Changing a minibinder against Ribonuclease Y, residue by residue

The target is Ribonuclease Y, or possibly one domain of it. The site is mostly helical and contains a mixture of hydrophobic, polar and charged side chains.

Target sequence: MPGSIVANVRGYVESECRKPSSKYGYEPFHDHFVPVHRYAKALAGKLGADVEIVELAAWLHDIGSIIHGREDHHLSGARIAGEKLKELGYPPDRIERVKHCIMSHRGSQKVERESPEARIIAEADAMSHFDDITGILQAAFVFEKKNRAEARESTRKKLQRSWEKLSPSAKEIVRPRYDAAMLLLSRE

The starting binder, a minibinder of 64 residues: NDDEEEELKAQLKKLIKFLVGFLKKIKRLAKKYGKKYAADIDEQVKEQIAYIIKKYPELAKYAQ

Modelled complex:
């Protein structure tokens, strides 16, 4: 096994993404999990939160969707994370803190975010949209069958909403990318 | 089926053309705002175009 709990969890999540049974294939590992982890770690350092809790939660936050699909993935993800962390010998009180981050990471859920780490994961999830602008555009053209003007505007609005949810600390990190995206998605 | 694949390719063609326009706009804005302007988005765009072309090589002509 790798020497750290964070490294073990990262390897577990990547291996689940590589399995044929992965509901979304391998691409989410690099397109979503990696950016969320990077943003969450940066915020935790900036805000003085528990970096280990944040890194574990970032790697595990969407594991439920990979294994079981999107429906209630925060619930299945929290259960899977709890079982994996217990298997790795992680302390029970810290396991519950990681599970809370996963349970509360979705903006559409009514679960309160009772820790700075949970708030960081939710923000990092929104920040990751700025690392996946082309994926958002692809969904607009391919799944939603939008024309050029519609795809441009819907993508711009989605990124604007993601931006508006961010704390000042999170905004500071993504501002250059946000400014560039807004100019690129504007009409000429 | 063949109809679904042709529809997918039609949508991917539209996406590639849009992304090529993005690359041109990034070059124009980089001259105005600096060489590193939107560099991360430029990389995202190039990677997405390459990924689509790897899967559907016949679409490479739309990335010109």
């Amino acid at each position: 096994m790798p020497g750290s709990i964070v490294a073990n969890v990262r390897g577990y999540v990547e291996s689940e993404c590589r399995k044929p049974s992965s509901k979304y294939g391998y691409e989410p590992f690099h397109d979503h999990f990696v950016p969320v982890h990077r943003y969450a770690k940066a915020l935790a350092g900036k805000l003085g939160a528990d970096v280990e809790i944040v890194e574990l939660a970032a790697w595990l936050h969407d594991i439920g969707s990979i294994i079981h699909g999107r429906e209630d993935h925060h619930l299945s993800g929290a259960r899977i994370a709890g079982e994996k962390l217990k298997e790795l010998g992680y302390p029970p009180d810290r396991i519950e803190r990681v599970k809370h981050c996963i349970m509360s990471h979705r903006g559409s859920q009514k679960v309160e975010r009772e820790s700075p780490e949970a708030r960081i994961i939710a923000e990092a999830d929104a920040m990751s949209h700025f690392d996946d602008i082309t994926g958002i555009l692809q969904a607009a053209f391919v799944f939603e069958k939008k024309n050029r003007a519609e795809a441009r505007e819907s993508t711009r609005k989605k990124l604007q909403r993601s931006w508006e949810k961010l704390s000042p600390s999170a905004k500071e990190i993504v501002r250059p990318r946000y400014d560039a995206a807004m100019l690129l998605l504007s009409r000429e | 089926n063949d109809d679904e694949e042709e529809e997918l390719k039609a949508q991917l063609k539209k996406l590639i053309k849009f992304l090529v326009g993005f690359l041109k706009k990034i070059k124009r804005l980089a001259k105005k705002y600096g060489k590193k302007y939107a560099a991360d988005i430029d990389e995202q765009v190039k990677e997405q175009i390459a990924y689509i072309i790897k899967k559907y090589p016949e679409l490479a002509k739309y990335a010109q």

All structures and binding outcomes here are computed predictions, not measurements.

The binder meets the site with two helices. The first runs from the target's Phe141, Val142 and Lys145 past Leu137 to Leu183 and Leu184. The second passes the target's Ala180, Arg177, Ile133 and Thr134 and reaches Glu27. Each design is made from the best one so far, the incumbent, and compared with it.

The first design combines F22W and V45Y. Should these changes be adopted, the target is predicted to be held far more weakly. In the incumbent, the binder's Phe22 rests against target Leu184 and Leu185, and its Val45 against target Thr134. The variant cannot be placed reliably on the target, so its contacts are unknown. Enlarging an interface residue on each helix may crowd the site, though the two effects cannot be separated. The starting design stays.

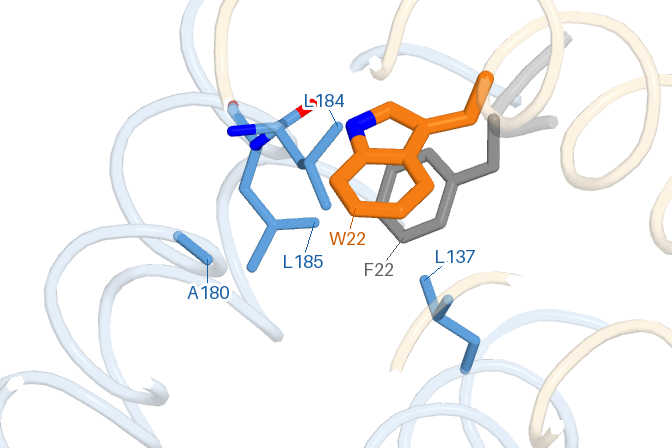
F22W laid onto the earlier pose, with the old side chain in gray, the new one in orange, and target Leu137, Ala180, Leu184 and Leu185 in blue. Throughout, dashed lines are the polar contacts of just the one model drawn; only those that persist from model to model count as bonds in the text.

For K25Y, the model expects binding to fall sharply. Lys25, on the binder's first helix, lies against target Leu184 and hydrogen-bonds to the backbone of Leu183, Leu184 and Ser186, where a target helix ends. Lysine's amino group suits the exposed carbonyls at such an end. The variant has no dependable pose, but tyrosine probably cannot reproduce those bonds. Lys25 is retained.

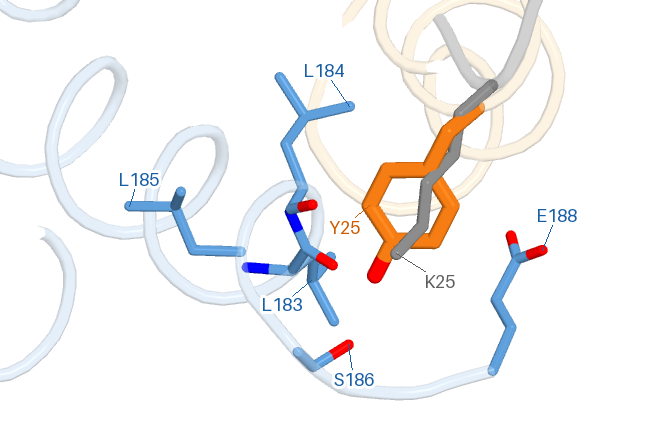
K25Y laid onto the earlier pose, beside target Leu183, Leu184 and Ser186.

With K14D and D40S together, predicted engagement of the target wanes greatly. The binder's Lys14 lies against target Phe141, and its Asp40 forms a salt bridge with target Arg177. Aspartate lacks lysine's long hydrocarbon stem, and serine lacks the charge for a salt bridge. Either loss could matter, and no trustworthy complex emerges to tell them apart. Neither change is kept.

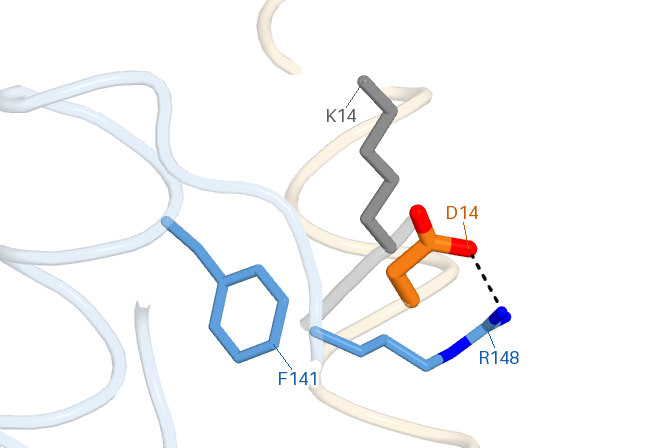
K14D with target Phe141 and Arg148.

Set against the incumbent, a design with K25V and L29Y is computed to bind far worse. The binder's Leu29 sits one turn beyond Lys25 and touches target Leu183 and Leu184. The variant's placement is uncertain. A valine side chain cannot make lysine's hydrogen bonds, which fits the K25Y result, but the bulkier Tyr29 may also contribute. The incumbent stands.

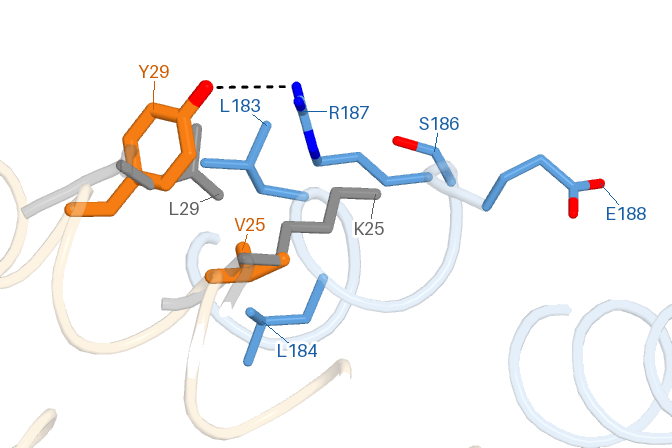
K25V and L29Y with target Leu183, Leu184, Ser186 and Glu188.

In the model, F22L with A38F renders the binder stickier toward the target. Binder Leu22 keeps the contact with target Leu184 and gives up Leu185. On the second helix, Ala38 only grazes target Ala180 and Leu184, whereas Phe38 settles against Ala180, which the binder's Ile41 ceases to touch. Shifting hydrophobic bulk between the helices may improve the fit, although neither change can be credited alone. This design becomes the incumbent.

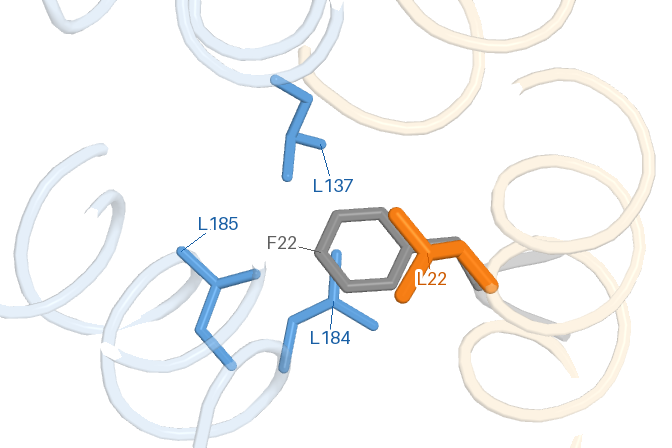
F22L with target Leu137, Leu184 and Leu185.

Should Q11K be adopted, the target is expected to be held more weakly. Gln11, early in the binder's first helix, touches target Phe141, Val142 and Lys145. Lysine there loses Phe141, and the binder's Glu7 also loses its contact with Lys145. A positive charge beside the target's own lysine plausibly unsettles this end of the interface. The change is dropped.

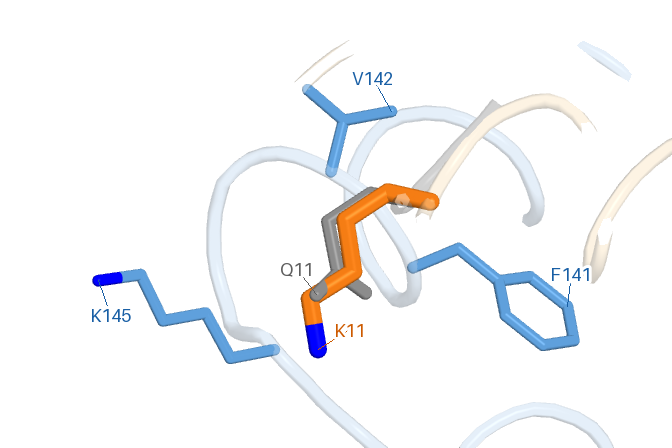
Q11K with target Phe141, Val142 and Lys145.

For L29R, the model expects a steep fall in binding. The binder's Leu29 offers target Leu183 and Leu184 a matching hydrophobic surface, and the large, charged head of arginine may be hard to accommodate there. Without a credible pose for the variant, this remains an inference. Leu29 stays.

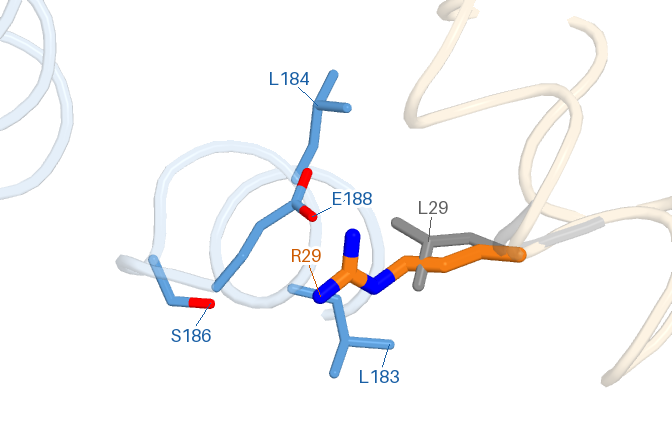
L29R laid onto the earlier pose, beside target Leu183, Leu184, Ser186 and Glu188.

Predicted engagement of the target by the Q11V variant persists almost unchanged. The binder's Val11 still touches target Phe141 and Val142 but does not reach Lys145. Contacts also lapse between binder Glu7 and target Lys145, and between binder Leu15 and target Leu137. Valine's suitability for its hydrophobic neighbours may offset these losses. The incumbent is retained.

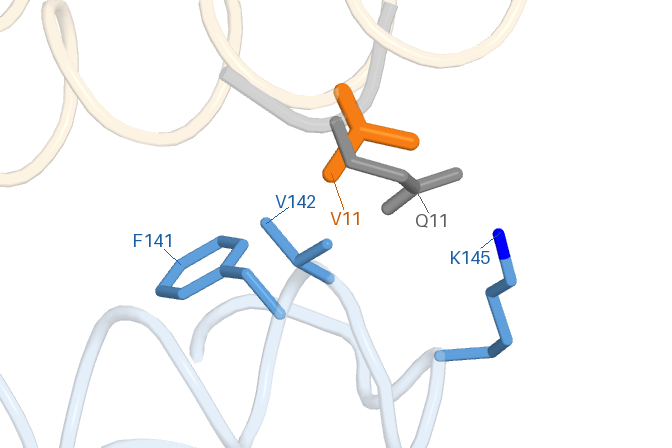
Q11V with target Phe141, Val142 and Lys145.

Compared with the incumbent, K14D alone is computed to bind far worse. No reliable pose is found, but aspartate is probably too short and polar to lie along the ring of target Phe141 as the binder's Lys14 does, and it also reverses the charge. The change is discarded. It could account for the earlier result with D40S, whose own effect remains unknown.

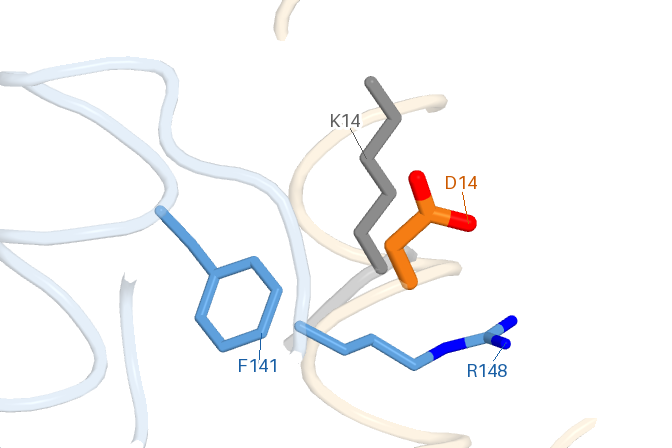
K14D beside target Phe141 and Arg148.

Q11N makes the modelled binder stickier toward the target. Asparagine keeps glutamine's amide on a side chain one carbon shorter, holding target Phe141 and Val142 while releasing Lys145. Unlike lysine or valine at this position, it leaves the binder's Glu7 in contact with target Lys145. Preserving both that pairing and the hydrophobic contacts may help, though glutamine does so too, and the contacts do not fully explain the gain. Asn11 is carried forward.

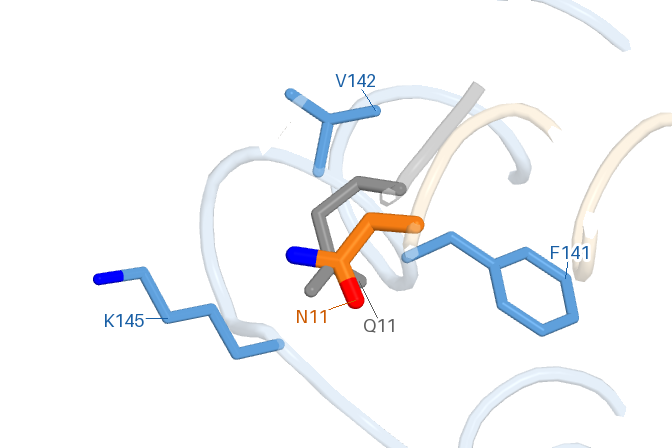
Q11N with target Phe141, Val142 and Lys145.

Should E47R be adopted, the prediction is that the target will be held more tightly. Glu47, on the binder's second helix, has no lasting contact with the target, and Arg47 only brushes target Asp31 and Asp131. With so little direct contact, the likely benefit is electrostatic, since a positive charge replaces a negative one near an acidic surface. Arg47 joins the incumbent.

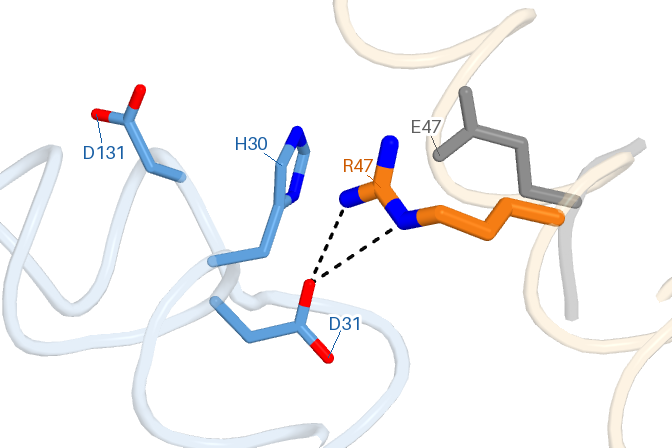
E47R with target His30, Asp31 and Asp131.

For Q48R with Y51R, the model expects binding to rise. Beforehand, the binder's Gln48 touches target Thr134 and hydrogen-bonds to Gln138, while its Tyr51 leans on target Glu27. Arg48 keeps glutamine's contacts, adds a hydrogen bond to Thr134, and forms salt bridges with target Glu27, Asp31 and Asp132. Arg51 stays against Glu27 and pairs with the charges of both Glu27 and Asp31. Long, positive side chains appear well matched to this cluster of carboxylates. Both changes are kept, with their separate shares unresolved.

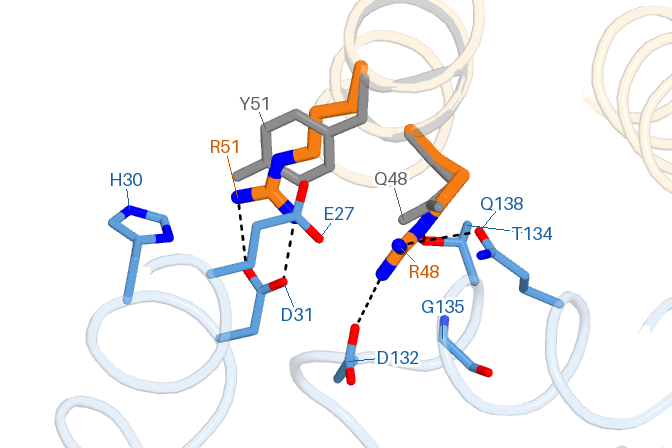
Q48R and Y51R with target Glu27, Asp31, Asp132, Thr134 and Gln138.

Engagement of the target by the V45Y variant is predicted to wane. The binder's Val45 touches only target Thr134, whereas tyrosine also reaches Ile133, Leu137 and Leu184. However, binder Ile41 loses its hold on Ile133 and Leu184, and binder Gln44 shifts from target Asp131 toward Asp132, Ile133 and Thr134. The ring seems to gain its contacts by displacing its neighbours, a reminder to look beyond the changed residue. Val45 remains.

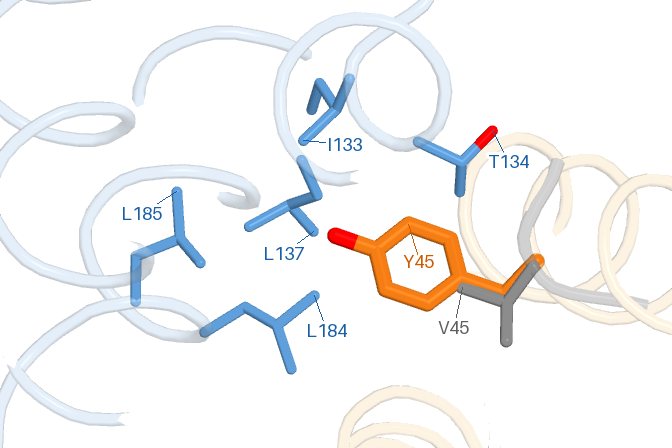
V45Y with target Ile133, Thr134, Leu137 and Leu184.

Next to the incumbent, L22F with L29K is about equivalent in computed binding. The binder's restored Phe22 adds target Leu137 and Leu185 to its contact with Leu184, while Lys29 gives up leucine's packing and merely skims target Leu183 and Glu188. Elsewhere, binder Leu12 gains target Gln138, and binder Tyr37 gains target Leu183. Gains and losses may cancel. The result also suggests that positive charge alone does not explain the L29R outcome. Neither change is adopted.

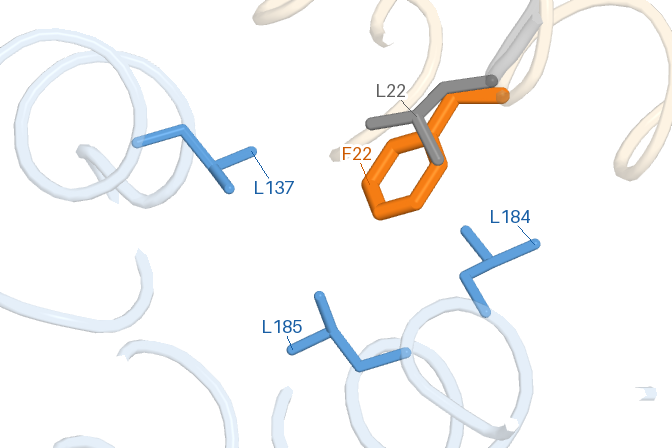
L22F with target Leu137, Leu184 and Leu185.

Together, I41V and V45I leave the modelled binder about as sticky as before. On its second helix, the shorter Val41 keeps target Leu184 but loses Ile133, and the longer Ile45 touches target Thr134 just as valine does. Binder Leu12 also picks up target Gln138. This modest exchange between branched hydrophobic residues seems tolerated, and the incumbent stays.

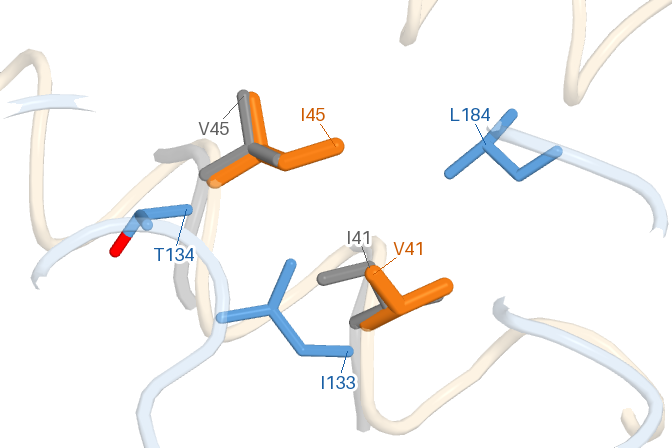
I41V and V45I with target Ile133, Thr134 and Leu184.

Should L15I be adopted, the target is expected to be held about equally tightly. At this position on the binder's first helix, both isomers lie against target Leu137, Gln138 and Phe141. Size and hydrophobicity are conserved, and the position of the branch appears to matter little. Leu15 is retained.

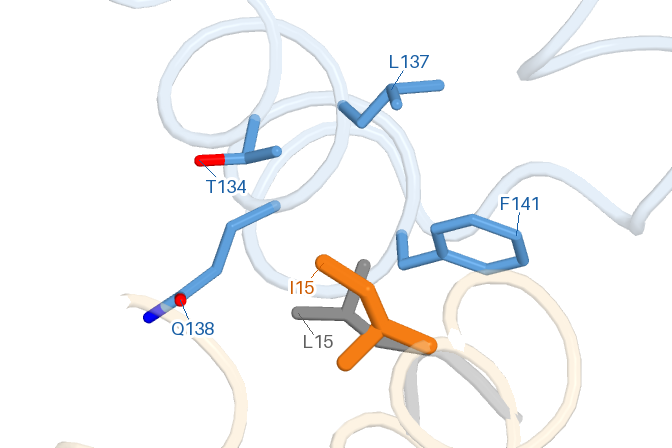
L15I with target Leu137, Gln138 and Phe141.

For V45I alone, the model expects binding to hold roughly steady. The binder's Ile45 again rests on target Thr134 and finds no new partner. Taken with V45Y, this suggests room for one more carbon, but not for an aromatic ring without disturbing nearby residues. The incumbent keeps valine.

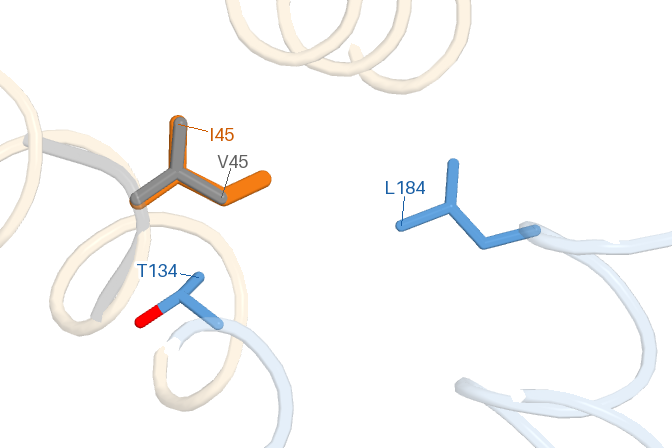
V45I with target Thr134 and Leu184.

Predicted engagement of the target by the R47E variant is essentially unchanged. In the incumbent, the binder's Arg47 now forms a salt bridge with target Asp31. Glutamate makes no persistent contact, and binder Gln44 loses its hydrogen bond to the backbone of target Asp131. These losses do not explain the level result, especially as E47R was favored earlier. Perhaps the binder's Arg48 and Arg51, which both pair with Asp31, now supply enough positive charge. Arg47 stays.

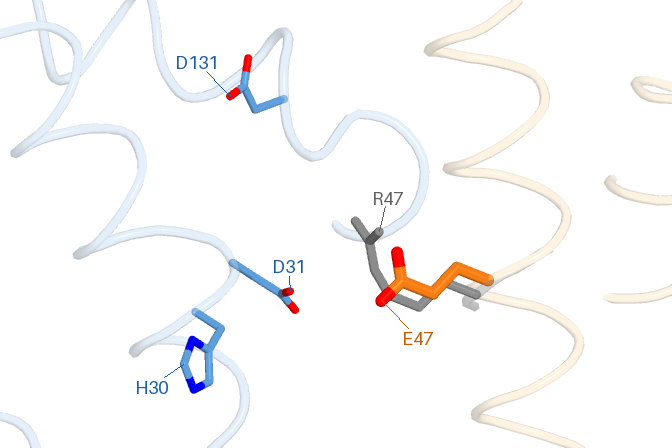
R47E with target His30, Asp31 and Asp131.

The best design overall carries Q11N, F22L, A38F, E47R, Q48R and Y51R. It is predicted to bind far better than the starting design, and its interface is modelled with confidence.

Final sequence: NDDEEEELKANLKKLIKFLVGLLKKIKRLAKKYGKKYFADIDEQVKRRIARIIKKYPELAKYAQ

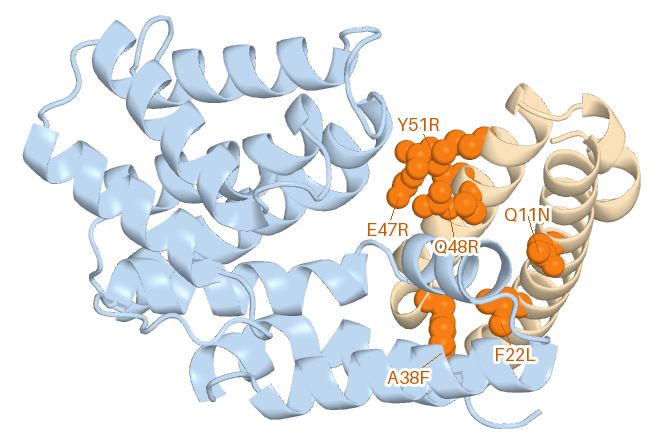
The final complex, with the target in pale blue, the binder in pale orange and the side chains that differ from the start as orange spheres.

Against this target, the predictions favor a closely fitted hydrophobic face with positive charge at one end. On the binder's first helix, Leu15 and Phe18 cover target Leu137 and Phe141, with isoleucine about as good at 15, while Leu22, Ile26 and Leu29 gather around target Leu184. Lysine is favored at 14, against target Phe141, and at 25, where it hydrogen-bonds to the target backbone. Of the residues tried at 11, the short amide of asparagine does best.

On the second helix, the predictions favor Phe38, tested together with Leu22, and compact branched residues at 41 and 45. Binder Asp40 pairs with target Arg177, and binder Gln44 bonds to the target backbone, though neither is tested alone. Arginines at 48 and 51 suit target Glu27, Asp31 and Asp132, and once they are present another at 47 appears optional. The changes to avoid in the binder are aspartate at 14, replacing lysine at 25, arginine at 29, lysine at 11 and a ring as bulky as tyrosine at 45.